Engineer: A cysteine sits on a strand in this site on bacterial 6-carboxy-5,6,7,8-tetrahydropterin synthase, facing a helical minibinder.

The target sequence is MYSVTKTIMFCYGHRLLNYDGKCRYLHGHNGRVEIELTSDSLDQRGMVRDFSEIKRVIQGWIDRELDHKMLLCREDPVLPILQELGEPYFVMEVNPTAEAIAQRIFDYAVSQGFPVSAVRLWETDSSVATYRAAEAPRTRPRARAVTRRARPSRRSTSTAA

The starting binder is GSDDSDDEQEKFFSSIFKKILKALEKKIKKAKDKEKKKELEKILKQIKKEAPKYKKDFKKSKQ

Structure prediction before any mutation:
Amino acid sequence: MYSVTKTIMFCYGHRLLNYDGKCRYLHGHNGRVEIELTSDSLDQRGMVRDFSEIKRVIQGWIDRELDHKMLLCREDPVLPILQELGEPYFVMEVNPTAEAIAQRIFDYAVSQGFPVSAVRLWETDSSVATYRAAEAPRTRPRARAVTRRARPSRRSTSTAA
Amino acid sequence: GSDDSDDEQEKFFSSIFKKILKALEKKIKKAKDKEKKKELEKILKQIKKEAPKYKKDFKKSKQ
Repeated sequence: MYSVTKTIMFCYGHRLLNYDGKCRYLHGHNGRVEIELTSDSLDQRGMVRDFSEIKRVIQGWIDRELDHKMLLCREDPVLPILQELGEPYFVMEVNPTAEAIAQRIFDYAVSQGFPVSAVRLWETDSSVATYRAAEAPRTRPRARAVTRRARPSRRSTSTAA
Repeated sequence: GSDDSDDEQEKFFSSIFKKILKALEKKIKKAKDKEKKKELEKILKQIKKEAPKYKKDFKKSKQ
């Protein structure tokens, strides 16, 4: 099993909606993100993924969408105010905790075809949230509804996606 | 971006915070619906309480 990790820095503000009627606080961070990729095999260049590709795709997205943004839950009453002001924001479907932000970055990287095993977000030098891939089920078949026809054989593909 | 000093990043988000407060105050003055006005005042009051915590959390305790 091979592993590579890319560190990415960005800053953000975030606000957490209250679970018991009290607002927690508005908070700003210089976030450090570690993107961990894992593979059983190397490509023809001897890599899991080129670090420059991780930078271009994942860091590029973070720089465009998260960096210098106010991260807000969709239900945050501050969101429409920022929209009217033209101030920078990023909308999350849940409270933008470090855990949720780590998961959002994980989900983006997976959607771009990266073999992500974990994303770690440090909000301070001593506080880290980790979102991990579930166990990789290479030997655990999924149950399917009875299929009438065998699926067509897939041609071998170097990388899909 | 990520190379900015803590002070510059604090100023950036503090500026946004101040703009939010001013926008809320303006909306409250213009509001005709009493229920909407009360809702906006509740939001403004809550956000004003957040300002002291924001500054404290961004500035690191020096030794």

Analyst: All structures and binding effects here are computed, not measured. Each candidate edits the parent, meaning the best binder so far. Edited residues are the binder's, and their contact partners are the target's.

Engineer: Take K27R, I43V and E50Y. Lys27 pairs with target Glu84, Ile43 touches Pro77, and Glu50 pairs with Arg15 beside Tyr25 and Leu26. Are they tolerated?

Analyst: Yes, with predicted affinity about unchanged, so the parent stays. Arg27 keeps its salt bridge and adds Ile81, while Val43 still meets Pro77. Tyr50 gives up the charge pair but keeps Tyr25 and Leu26, so gains and losses may cancel.

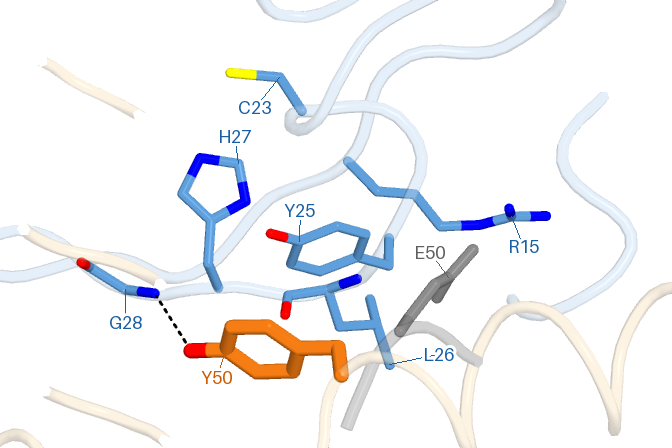
E50Y near target Arg15, Tyr25 and Leu26, with the old side chain gray, the new one orange and target residues blue. The close-ups each come from a single predicted structure, whose polar contacts are dashed; only those that persist from model to model count as bonds in the text.

Engineer: Classify F12A with E50V. Phe12, on the first helix, rests against target His68 and Pro88, and Glu50 pairs with Arg15.

Analyst: Strongly affinity-reducing, by prediction. No reliable pose emerges. Losing the ring is a plausible cause, but either edit could contribute.

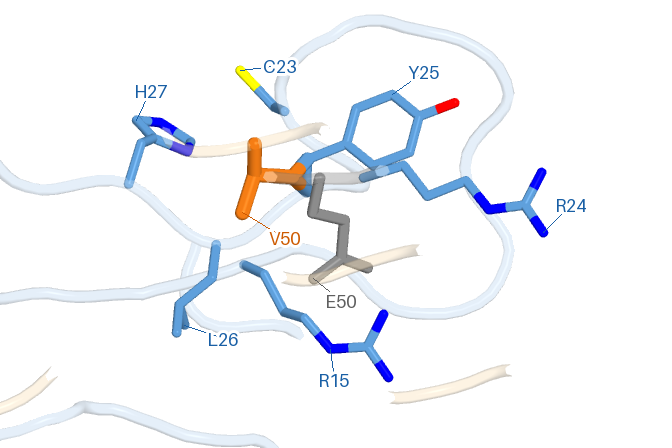
E50V near target Arg15, Tyr25 and Leu26.

Engineer: Tell me whether A23Y with K53R affects binding. Ala23 touches target Leu85, and Lys53, in a loop, touches Tyr25.

Analyst: It seems to: predicted binding improves, and this becomes the parent. Tyr23 spans Ile81, Glu84 and Leu85 and hydrogen-bonds to Glu84, which loses its salt bridge to binder Lys27. Arg53 stays against Tyr25. Fuller coverage of the target helix may explain the gain.

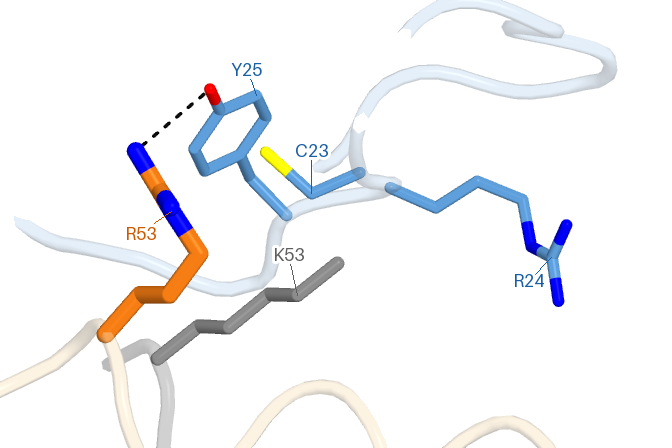
K53R near target Arg24 and Tyr25.

Engineer: Summarise the consequence of G1S with I16Q. Gly1 has no steady partner, while Ile16 lies against target Met70, Glu87 and Pro88.

Analyst: Reduced binding is predicted. Ser1 stays free. Gln16 keeps Glu87 and hydrogen-bonds to the Pro88 backbone but leaves Met70, suggesting that a polar bond poorly replaces hydrophobic packing here.

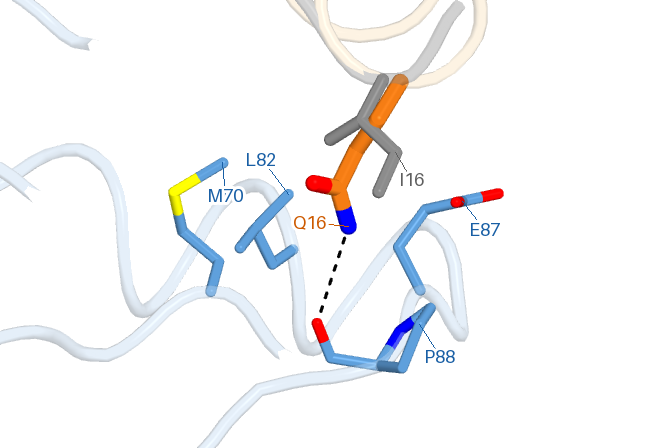
I16Q near target Met70, Glu87 and Pro88.

Engineer: Are D6L, F13N and F58S tolerated? Asp6 hydrogen-bonds to target Asn30, Phe13 covers Cys11 through Gly13 and His68 through Met70, and Phe58 touches Gly28.

Analyst: Yes, modelled affinity is about level, and the parent stays. The pose shifts: Leu6 grazes Asn30, Ser58 comes free, and Asn13 hydrogen-bonds to the Tyr12 backbone. Binder Glu8 gains a bond to His68, but the contacts don't really explain why losing so much packing costs so little.

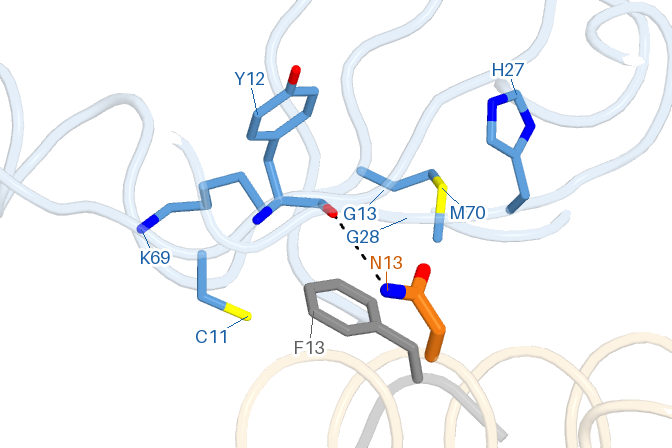
F13N near target Cys11, Tyr12, Gly13 and Met70.

Engineer: Classify S5A with E50D. Ser5 has no steady contact, and Glu50 pairs with target Arg15 alongside Arg24, Tyr25 and Leu26.

Analyst: Affinity-reducing in the prediction. Ala5 stays free, and the shorter Asp50 trades Arg15 for a bond to the Leu26 backbone. Binder Asp4 also loses its bond to His68, so the cost could arise at either end.

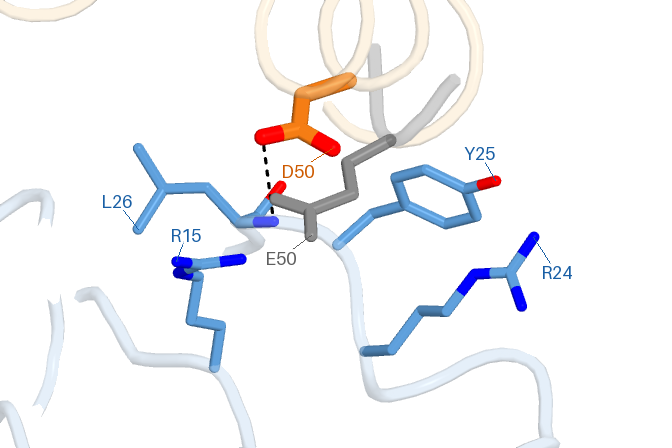
E50D near target Arg15, Arg24 and Leu26.

Engineer: Do G1S, Q9R and I43L affect binding? Gly1 is free, Gln9 touches target Cys11 and hydrogen-bonds to Asn30, and Ile43 meets Pro77.

Analyst: They seem to: computed binding improves, giving a new parent. Ser1 brushes Asp67, and Leu43 keeps Pro77. Arg9 retains both partners and also lies along Asn30. Its longer chain may help, though no edit is isolated.

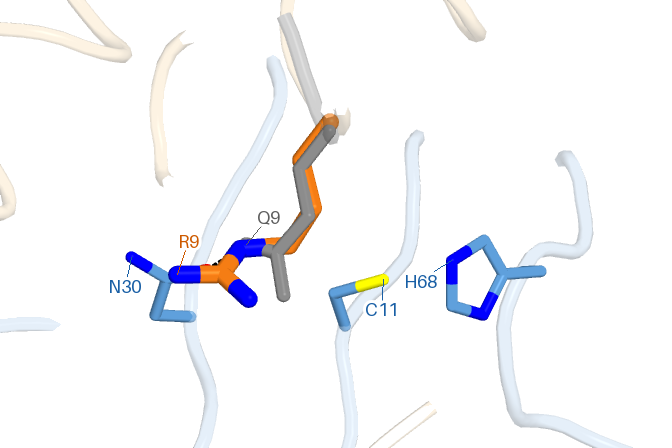
Q9R near target Cys11, Asn30 and His68.

Engineer: Summarise E50D with K60A. Glu50 now touches target Leu26 and pairs with Arg15, while Lys60 has no steady partner.

Analyst: Essentially unaltered binding is expected, so the parent stays. Ala60 is free, and Asp50 again swaps Arg15 for the Leu26 backbone. That salt bridge looks dispensable in this setting.

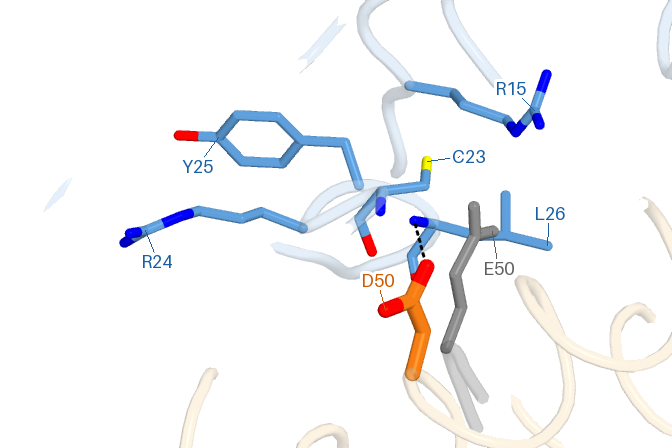
E50D near target Arg15, Tyr25 and Leu26.

Engineer: Are F13V and Y54L tolerated? Phe13 covers target Cys11 through Gly13, His68 and Met70. Tyr54, on the third helix, spans Leu26, His27 and Gly28.

Analyst: No, predicted affinity falls. The pose shifts, with Val13 reaching only Leu26 and Leu54 just grazing it. Flat rings may cover these glycine-containing strands better than branched side chains do.

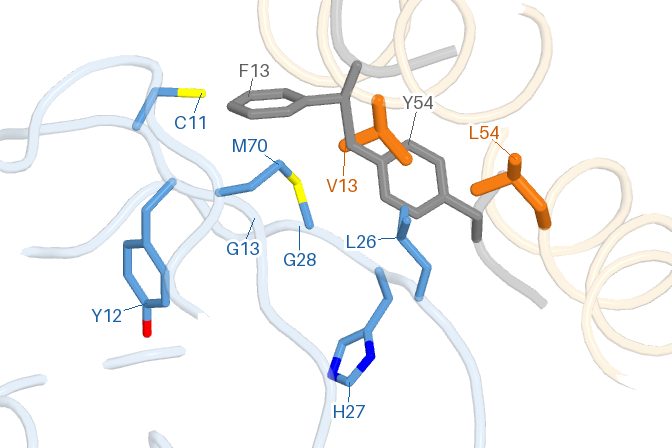
F13V and Y54L near target Gly13, Leu26 and Gly28.

Engineer: Classify E50R with Y54E. Glu50 pairs with target Arg15, and Tyr54 lies across Leu26 through Gly28.

Analyst: Affinity-reducing, as modelled. The binder shifts, Arg50 only brushes Tyr25, and Glu54 has no steady contact. Repulsion from Arg15 and loss of the ring could both contribute.

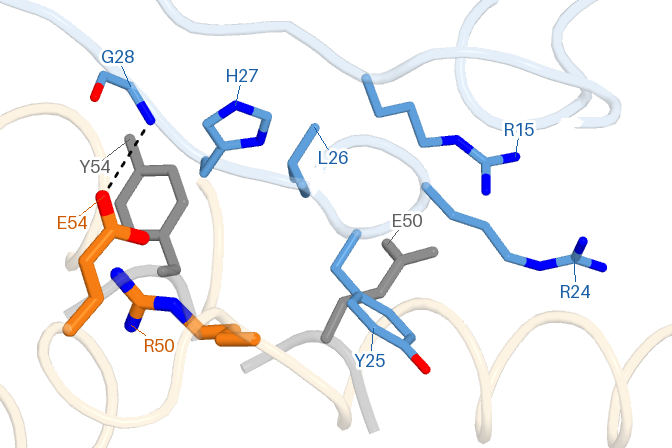
E50R and Y54E near target Arg15, Tyr25 and Leu26.

Engineer: Tell me whether F12M with F13P matters. Phe12 meets target His68 and Pro88, and Phe13 spans the patch from Cys11 to Met70.

Analyst: It seems to: predicted binding weakens sharply. In a shifted pose, Met12 moves to Gly13 and Met70, Pro13 holds nothing, and binder Asp6 and Arg9 lose their bonds to Asn30. Proline probably distorts the helix as well.

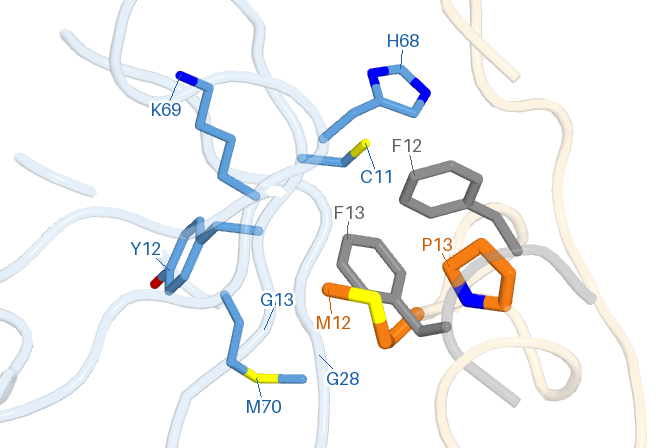
F13P and F12M near target Gly13, His68 and Met70.

Engineer: Summarise R9Q, F12V and L24V. Arg9 contacts target Cys11 and Asn30, Phe12 meets His68 and Pro88, and Leu24 touches Ile81.

Analyst: Greatly reduced binding is predicted. Gln9 keeps Cys11 and the Asn30 bond, but Val12 loses both partners and Val24 hardly reaches Ile81. Earlier parents carried Gln9, which points toward the short valines.

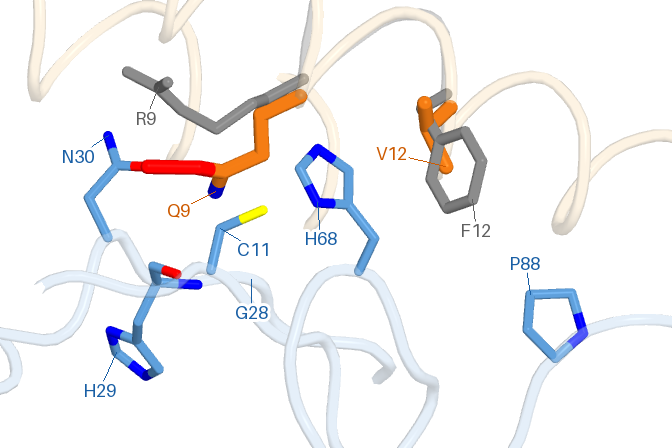
R9Q and F12V near target Cys11, Asn30, His68 and Pro88.

Engineer: Are Q46E and F58W tolerated? Gln46 hydrogen-bonds to target Arg15, and Phe58 touches Gly28 and His29.

Analyst: Yes, with computed affinity about the same, so the parent stays. Glu46 forms a salt bridge with Arg15, and Trp58 extends to Asn30. Binder Asp57 loses packing against His27, perhaps offsetting those additions.

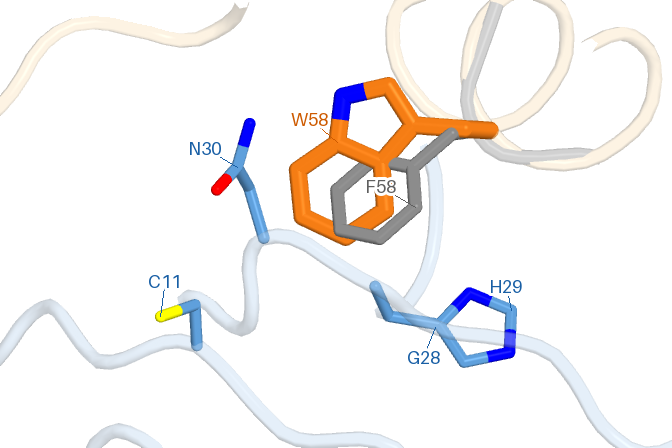
F58W near target Gly28, His29 and Asn30.

Engineer: Classify I16L, I47Y and D57G. Ile16 contacts target Met70 and Pro88, Ile47 grazes Arg15 and Val78, and Asp57 hydrogen-bonds to His27.

Analyst: Strongly affinity-reducing in the prediction, with no dependable pose. Altered branching, a bulky ring or a helix-loosening glycine could each be responsible.

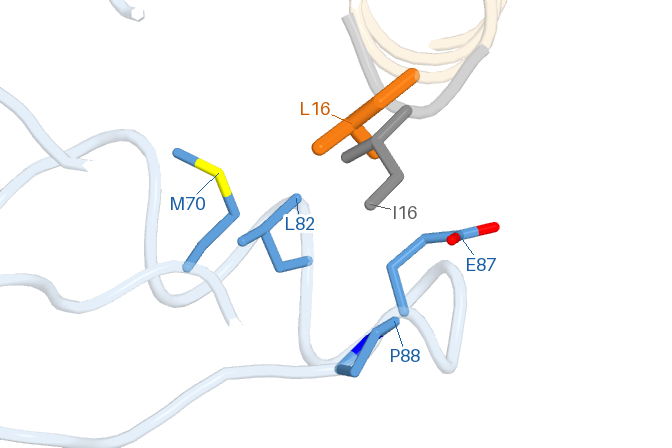
I16L near target Met70, Leu82 and Pro88.

Engineer: Does I16D with F58T affect binding? Ile16 sits against target Met70 and Pro88, and Phe58 against Gly28 and His29.

Analyst: It seems to: modelled binding weakens greatly, and the pose is uncertain. Serine at 58 was tolerated earlier, so the likelier cause is placing an acid against a hydrophobic patch near Glu87.

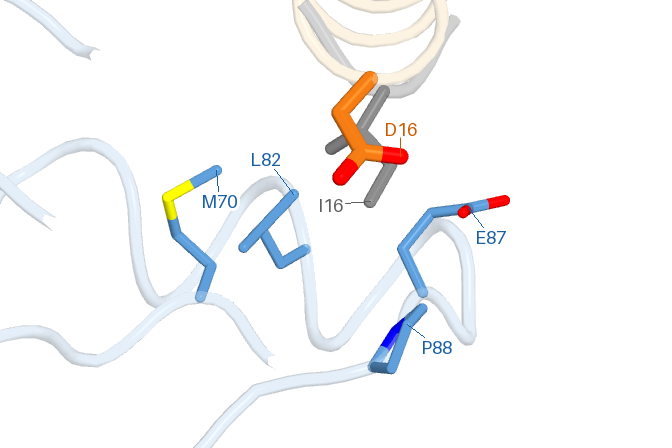
I16D near target Met70, Glu87 and Pro88.

Engineer: Summarise I47M with K49R, both on the second helix. Ile47 only grazes target Arg15 and Val78, and Lys49 has no steady partner.

Analyst: Enhanced binding is predicted, making this the parent. Met47 settles against Arg15 and Val78, probably helped by its flexible reach. Arg49 brushes Arg24, and binder Glu50 leaves Leu26 while adding a salt bridge to Arg24. The edits share the credit.

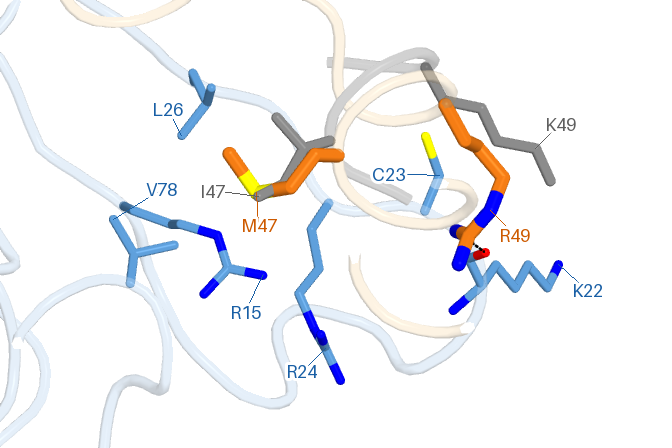
I47M and K49R near target Arg15, Arg24 and Val78.

Engineer: Are S5A and F13M tolerated? Ser5 is free, and Phe13 covers target Cys11 through Gly13 and His68 through Met70.

Analyst: No, predicted affinity drops. Ala5 skims Asn30, and Met13 keeps Gly13 and Met70 but slides toward Leu26 through Gly28. The shifted pose loses the bond from binder Arg9 to Asn30. The ring may help set the pose, though S5A also appeared in an earlier decline.

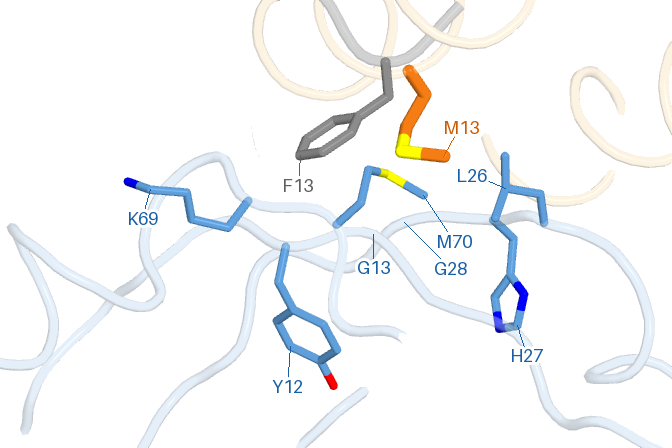
F13M near target Gly13, Leu26, Gly28 and Met70.

Engineer: Classify D4Y, F12I and K19R. Asp4 hydrogen-bonds to target His68, Phe12 meets His68 and Pro88, and Lys19 pairs with Glu87.

Analyst: Strongly affinity-reducing, by prediction. Tyr4 touches His68 and bonds through its backbone to Asn30, and Arg19 keeps Glu87 while adding Leu85. Ile12, however, holds nothing. Every candidate replacing Phe12 fares far worse, suggesting its ring matters, although it never changes alone.

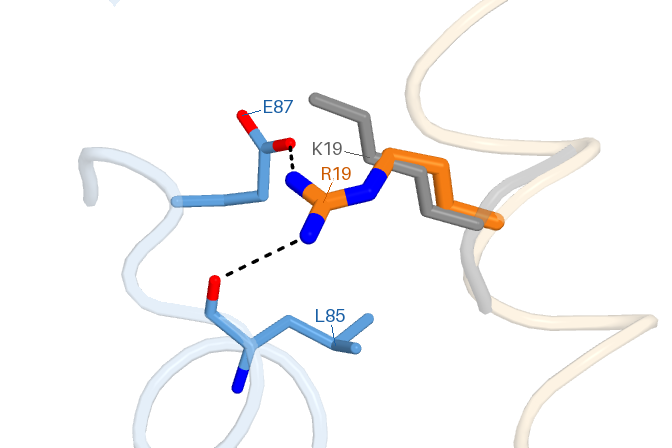
K19R near target Leu85 and Glu87.

Engineer: Which design is best overall, and what does this target want?

Analyst: The best carries G1S, Q9R, A23Y, I43L, I47M, K49R and K53R. It is predicted to bind far better than the start, with a confidently modelled interface.

Its sequence is SSDDSDDEREKFFSSIFKKILKYLEKKIKKAKDKEKKKELEKLLKQMKREAPRYKKDFKKSKQ

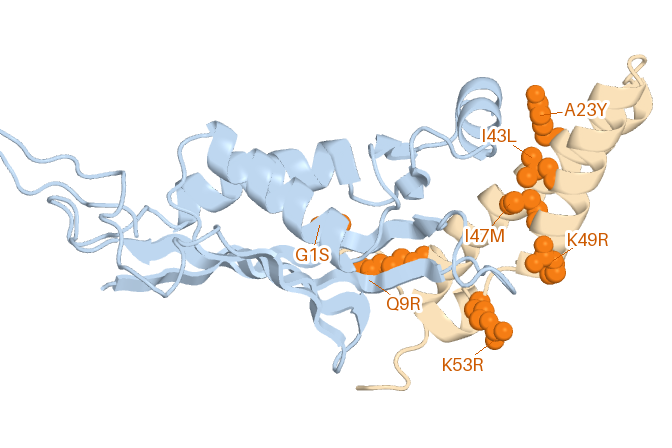
The final complex, with the target pale blue, the binder pale orange and side chains that differ from the start as orange spheres.

Analyst: The predictions favor a hydrophobic face on the binder's first helix: Phe12 against target His68 and Pro88, Ile16 against Met70, and Phe13 over Cys11 through Gly13, although one asparagine candidate holds level. Long Arg9 suits target Cys11 and Asn30, and aromatic Tyr23 suits the helix bearing Ile81 and Leu85.

On the other helices, they favor flexible, nonpolar Met47 against target Arg15 and Val78, and the Tyr54 ring over His27 and Gly28. Binder Glu50 complements target Arg15 and Arg24, but positions 50 and 58 allow some variety. Since edits always come in groups, these preferences are inferences. The predictions disfavor losing the ring at 12 or 54, proline at 13, and polar or acidic side chains at 16.